Researcher: The target is a DUF2203 domain-containing protein, and the binder is a 91-residue minibinder.

Target sequence: MSIHQDEPLFTGLPMELDALEPGEELPYPLPADAKIVTIDEARASLKEASNVLMVLQAMSDEAHDLTDELEVLLDQLPMHHPHVMEVAEHLGGLVGQWQGNVARLECLGARIVCMTPGRLEWYGVVDRRMALFSWAMGETDIEWYYRMEEGFPSRKPLIEA

Starting binder: SEEEEIVKILKEALRLIRELFRKFKEGKFTKEVFEELLEKVEEQFEELKKYEDPELKKLAKQVMLNILKVMAAFYGGWDPKLRKLMREIKQ

Predicted starting complex, target first:
């Protein structure tokens, strides 16, 4: 199960709906805030998106360490102790930076599938139907896609025609 | 004491945010995990509301808000239960 989850807020799909036969249903509704990109847009964003993902991976580790530290401090000190409050404030600041980095990733149209190993996806269109462009850390470019109802193990090459 | 009970709530909130970041690191944060964590934060906040001293509750509320902020960055920005709970905690 990936880290992205779609709640059923149905938004119109401009190009994909033209491909549907009468009576067919979309297999996977998009979230209301979905950003659909072309493969060229996804590829253009990849360098920055992957860098932001690496920053987010490091922030997750730091945040985890801060929560461990805070828990230890609370075994020794009262909640209002200046040092407890200092660590808590640090955690809050880090969460704020985390939110900013996630927002940047969303502006690029990239979605985190998995933090470790790092996997990204973009909503796109392949063969006039909705698809997810797929990239994993270690790959030089975006060369794969899967359908909305599928996942990473079912990836197909974009070049295949 | 009131403080001792609030510290227990705070420690549970810290366990929840630690679990959240661990799930992210392991690639196991799912819609089910989101819904479970949201429910647990709500339960902890309902317990916290039973106490009156706002200064003692402040840190626990901050940790609960941090949990919701991190989750909202992925899924919950549009989730009405999450948005309502965030509003209630901020009051």
């Amino acid at each position: 199960m990936s880290i992205h989850q779609d709640e059923p807020l149905f938004t119109g799909l401009p190009m994909e709906l033209d491909a549907l036969e009468p009576g067919e249903e979309l297999p996977y509704p998009l979230p209301a805030d979905a950003k659909i990109v072309t493969i060229d847009e996804a590829r253009a964003s990849l360098k920055e998106a992957s860098n932001v993902l690496m920053v987010l991976q490091a922030m997750s580790d730091e945040a985890h360490d801060l929560t461990d530290e805070l828990e230890v401090l609370l075994d020794q000190l009262p909640m209002h102790h200046p040092h407890v409050m200092e660590v808590a404030e640090h955690l809050g600041g880090l969460v704020g930076q985390w939110q900013g980095n996630v927002a940047r990733l969303e502006c690029l149209g990239a979605r985190i599938v998995c933090m470790t190993p790092g996997r990204l996806e973009w909503y796109g269109v392949v063969d006039r139907r909705m698809a997810l462009f797929s990239w994993a850390m270690g790959e030089t470019d975006i060369e794969w896609y899967y359908r909305m109802e599928e996942g990473f193990p079912s990836r197909k090459p974009l070049i295949e025609a | 004491s009131e403080e001792e009970e609030i510290v227990k709530i705070l420690k549970e909130a810290l366990r929840l945010i630690r679990e959240l970041f661990r799930k992210f690191k392991e690639g196991k944060f799912t819609k089910e995990v989101f819904e479970e964590l949201l429910e647990k934060v709500e339960e902890q906040f309902e317990e916290l509301k039973k106490y009156e001293d706002p200064e003692l509750k402040k840190l626990a509320k901050q940790v609960m808000l941090n949990i919701l902020k991190v989750m909202a960055a992925f899924y919950g920005g549009w989730d009405p239960k999450l948005r309502k709970l965030m509003r209630e905690i901020k009051q």

Where do they meet?

Modeller: On a mostly helical target surface running from S60 to E106, plus a strand and loop at I112 to T116. Binder helices 1 and 3 lie against it. Every structure and outcome here is computed rather than measured.

Researcher: Rate the first step, F74H: does it help, hurt or make no difference?

Modeller: It is predicted to help. On binder helix 3, phenylalanine rests against target W98 and I112. Histidine sits against W98 and V102 and hydrogen-bonds to W98, so a polar ring may suit this spot. The binder also shifts, its K25 trading a backbone bond to target T116 for one to M115. F74H enters the parent sequence, the best so far, on which changes are made.

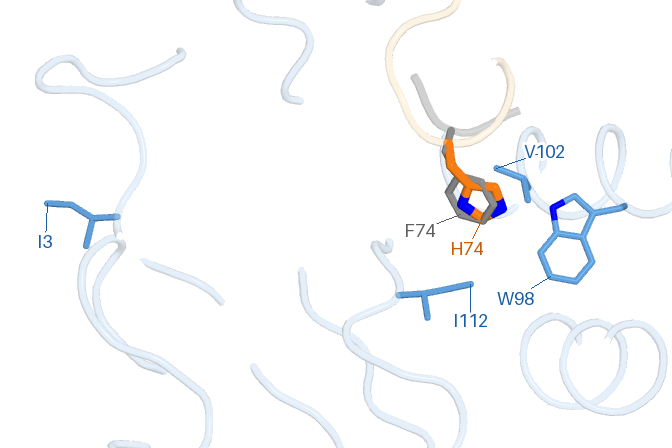
F74H beside target W98, V102 and I112, with the old side chain gray, the new one orange and target residues blue. Only one of the repeated predictions is pictured each time, with dashes for its possible hydrogen bonds; some don't hold up in repeat predictions, and the text doesn't count them.

Researcher: Does R18K leave binding intact?

Modeller: Yes, predicted binding is essentially untouched. On helix 1, lysine keeps arginine's salt bridges to target D68 and E71, and touches T67 in place of H64. The parent sequence retains arginine.

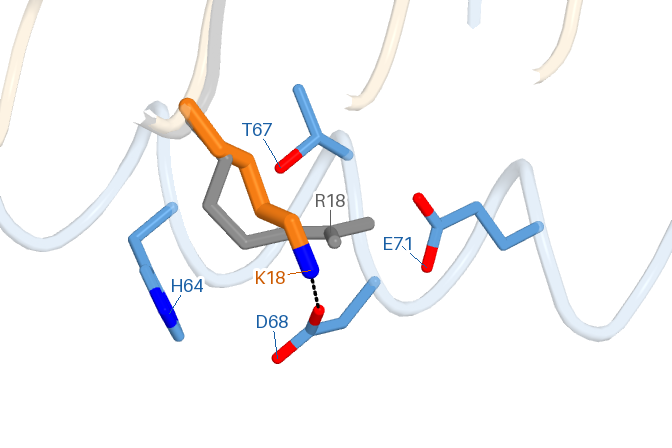
R18K with target H64, T67, D68 and E71.

Researcher: Is F24W good or bad for binding?

Modeller: Bad, by prediction. This helix 1 phenylalanine touches target W98, while tryptophan also reaches I112 and M115. The binder moves, suggesting that the larger ring is hard to accommodate despite its added contacts.

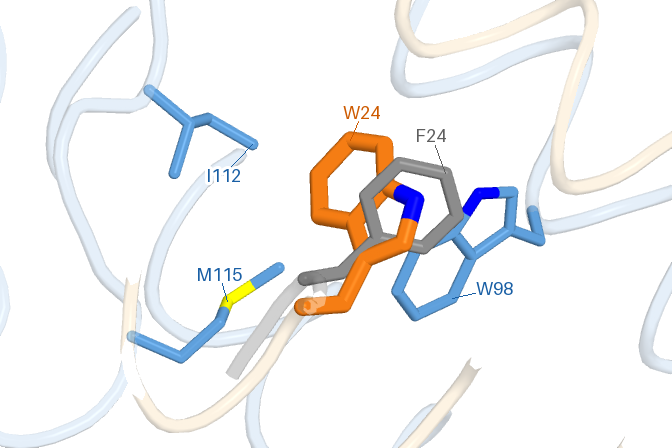
F24W with target W98, I112 and M115.

Researcher: What happens to affinity when G27L is introduced?

Modeller: Computed affinity falls. This loop glycine only grazes target V113 and C114. Leucine settles against C114, but the binder shifts, losing hydrogen bonds from its E3 and K25 to the backbones of target M79 and M115.

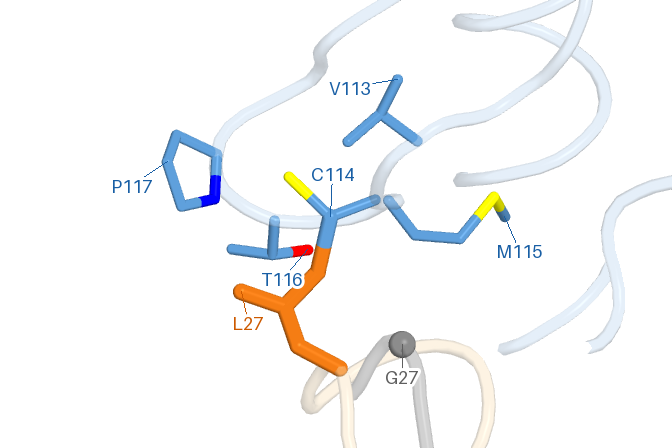
G27L with target V113 through P117.

Researcher: Can the E3V variant out-bind the parent sequence?

Modeller: No, it is predicted to fall far short. Glutamate, early in helix 1, touches target M79 and hydrogen-bonds to its backbone, whereas valine makes no lasting contact. The binder moves, losing its K25 bond to target M115 and its A73 contact with Q99. Valine's poor fit to helices may contribute.

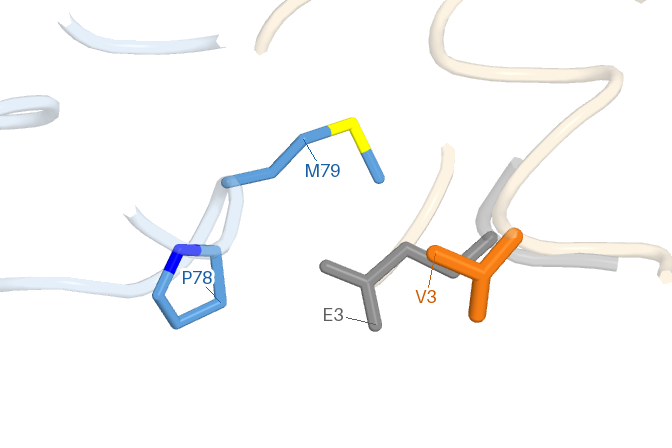
E3V with target P78 and M79.

Researcher: Does K69N bring about stronger binding?

Modeller: No, modelled binding matches the parent sequence, which stays as it is. Lysine on helix 3 lies against target V95 and Q99. Asparagine keeps only Q99, at no apparent cost.

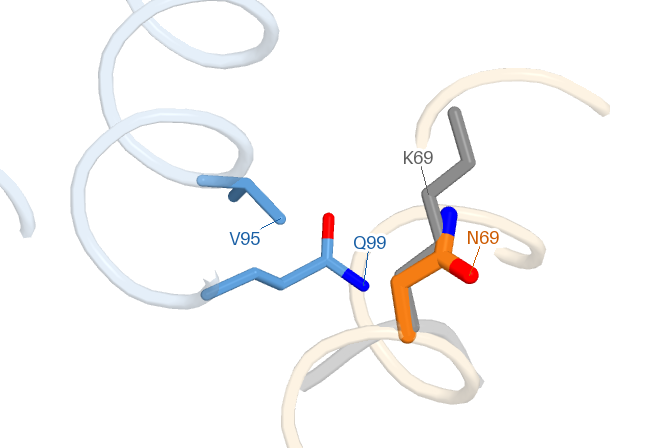
K69N with target V95 and Q99.

Researcher: How would you rate G27M: helpful, harmful or neutral?

Modeller: Harmful, in the prediction. Like glycine, methionine only brushes target V113 and C114. The binder shifts and gains some contacts, including its H74 with target I112, but loses the same hydrogen bonds as with leucine. This loop may need glycine's small size or backbone freedom.

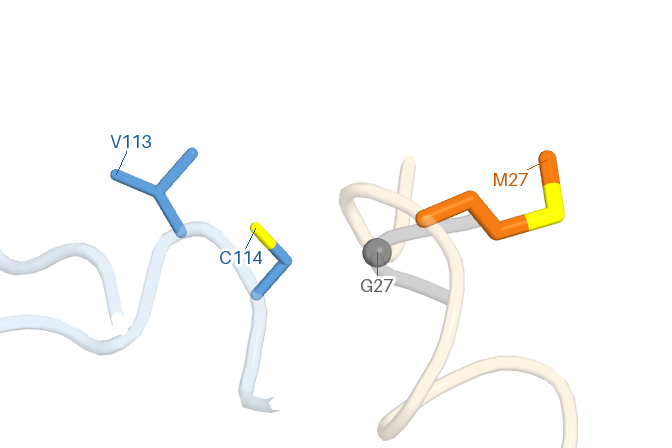
G27M with target V113 and C114.

Researcher: Is binding intact after R83Q?

Modeller: Yes, it is expected to be much the same. Neither side chain at this helix 4 position holds a contact with the target, although the binder's placement shifts. The change is not carried forward.

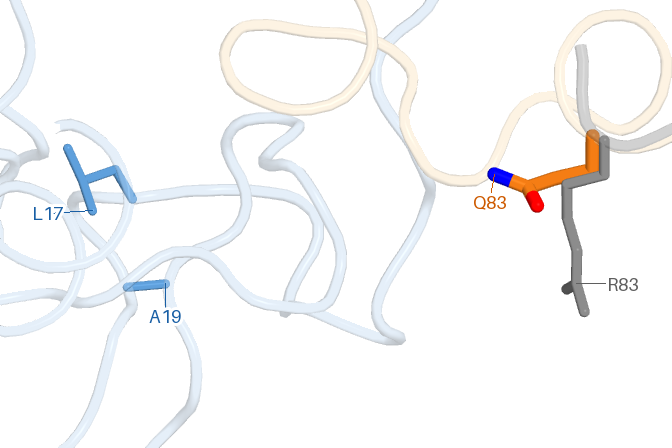
R83Q with target L17 and A19.

Researcher: Good or bad for binding: N66Y?

Modeller: Neither, as modelled. Asparagine on helix 3 touches target V95. Tyrosine adds L91, G92 and a hydrogen bond to the A88 backbone, but the binder moves and its L59 leaves A88. Gains and losses may cancel, and asparagine stays.

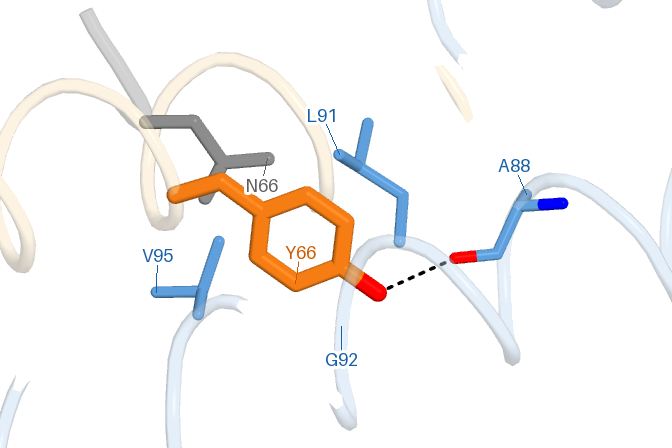
N66Y with target A88, L91, G92 and V95.

Researcher: What does K69V do to affinity?

Modeller: Predicted affinity falls sharply. Valine touches target V95 and Q99 just as lysine does, so the contacts don't explain it. Since asparagine is tolerated, lost charge is an unlikely cause. A nonpolar, beta-branched side chain may suit this helical position poorly.

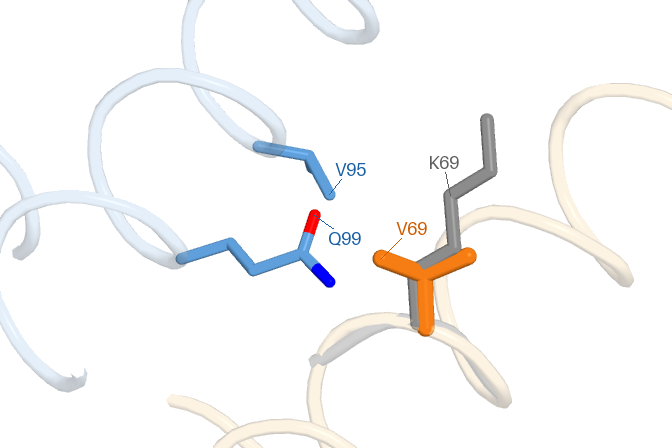
K69V with target V95 and Q99.

Researcher: Can R18S out-bind the parent sequence?

Modeller: No, the prediction is a tie, so arginine remains. Serine gives up the salt bridges to target D68 and E71 and hydrogen-bonds to H64 as the binder resettles. Those bridges appear dispensable, or at least replaceable.

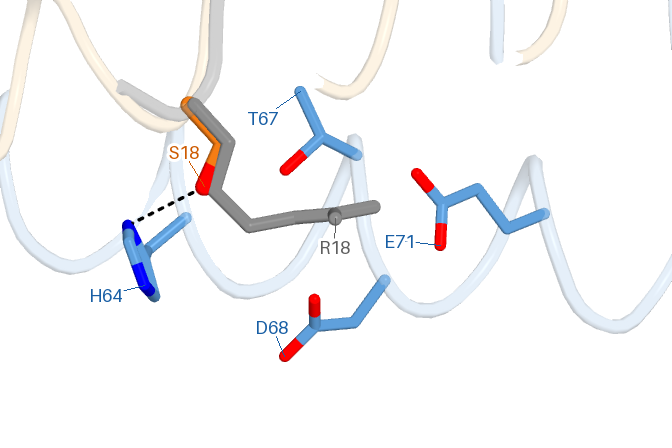
R18S with target H64, T67, D68 and E71.

Researcher: Does L14Y make binding stronger?

Modeller: No, computed binding weakens. Leucine on helix 1 fits against target T67, L70 and E71, while tyrosine meets L70, L74 and L91. Its bulk probably drives the accompanying shift, in which binder E3 loses its bond to target M79.

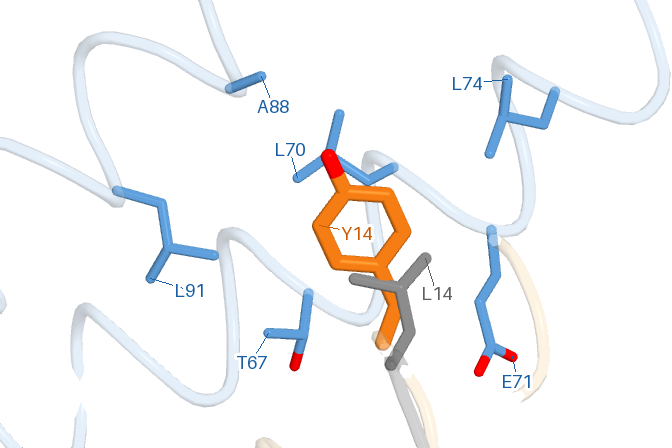
L14Y with target T67, L70, E71, L74 and L91.

Researcher: Rate F24I: does this step help, hurt or do neither?

Modeller: It helps, according to the prediction. Phenylalanine leans on target W98, whereas isoleucine only skims W98, C114 and M115, so direct contact doesn't explain the gain. The binder shifts, its L59 moving from target A88 to M79. Given the result with tryptophan, less bulk here may let the binder seat better. The parent sequence becomes F74H+F24I.

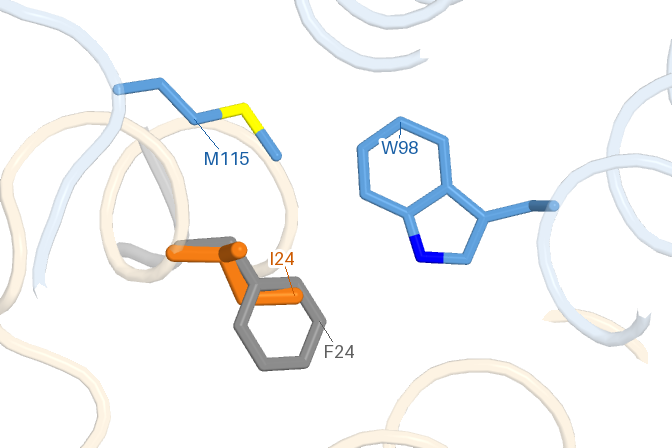
F24I with target W98 and M115.

Researcher: Does H74F leave binding intact?

Modeller: No, it impairs predicted binding. Restoring phenylalanine exchanges target V102 for I112 and removes the hydrogen bond to W98. New contacts along binder helix 1 don't compensate. Histidine is thus favored with either F24 or I24 in the binder, plausibly because of that bond.

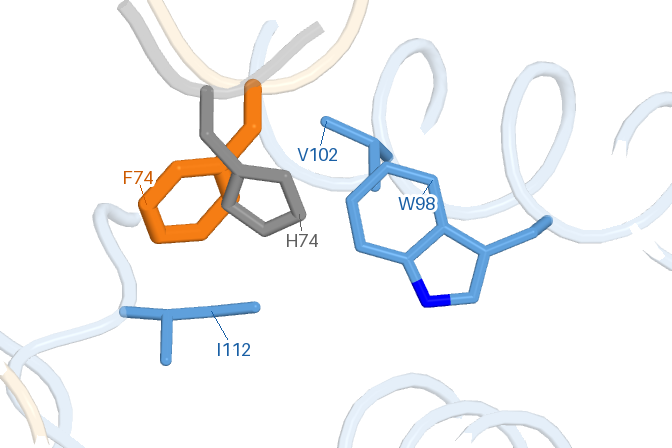
H74F with target W98, V102 and I112.

Researcher: Is F21Y good or bad?

Modeller: Bad for modelled binding. On helix 1, both rings touch target A63 and W98, and tyrosine adds S60. Nearby, binder R18 and K25 exchange their packing against target T67 and T116 for H64 and S60. The hydroxyl may be costly to bury without a hydrogen-bond partner.

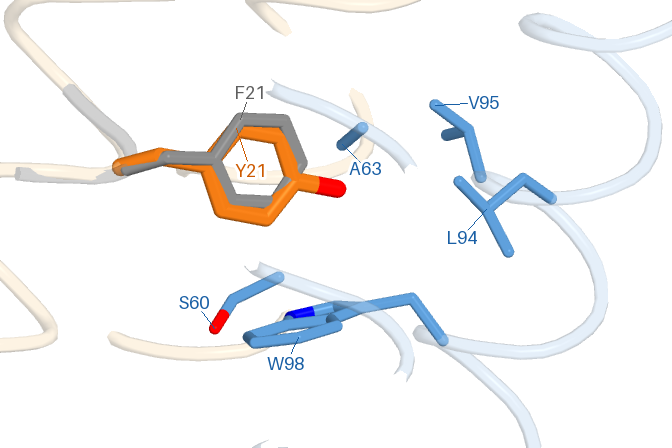
F21Y with target S60, A63, L94, V95 and W98.

Researcher: What happens to affinity with E3S?

Modeller: It is predicted to hold steady, and the parent sequence keeps glutamate. Serine loses the hydrogen bond to target M79 and scarcely reaches that residue, while binder L59 returns to target A88. Losing that bond alone therefore seems unlikely to explain E3V, though that step has a different parent sequence.

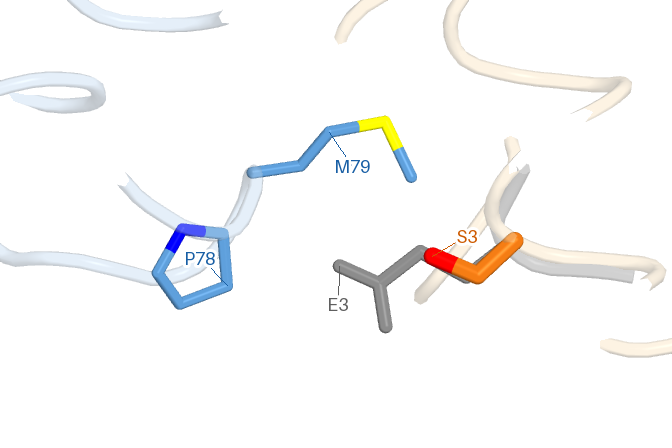
E3S with target P78 and M79.

Researcher: Which variant ranks highest overall?

Modeller: F74H+F24I, which is predicted to bind far better than the start and has a confidently modelled interface.

Its sequence: SEEEEIVKILKEALRLIRELFRKIKEGKFTKEVFEELLEKVEEQFEELKKYEDPELKKLAKQVMLNILKVMAAHYGGWDPKLRKLMREIKQ

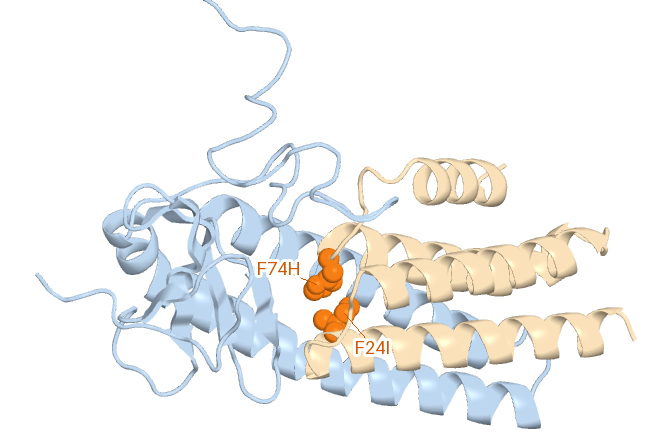
The final complex, with the target pale blue, the binder pale orange and the changed side chains, I24 and H74, as orange spheres.

Researcher: What does this target want from a binder?

Modeller: The predictions favor a largely nonpolar face with a few polar links. Binder I6, V7, L10, L56 and L59 gather around target M79. Binder L14 meets target L70, F21 meets A63 and W98, and N66, K69, V70 and A73 cover the target's V95, Q99 and V102. Binder K11 and K25 form salt bridges to target D75 and D61, and K25 also bonds to the backbone at M115 and T116.

Among the binder positions varied, they favor hydrogen-bonding histidine at 74, isoleucine over aromatics at 24, glycine at 27, leucine at 14 and phenylalanine at 21. Positions 3, 18 and 69 accept the polar replacements tried, and 66 tolerates tyrosine. They argue against valine at 3 or 69, tyrosine at 14 or 21, tryptophan at 24 and long nonpolar side chains at 27, even where these add contacts.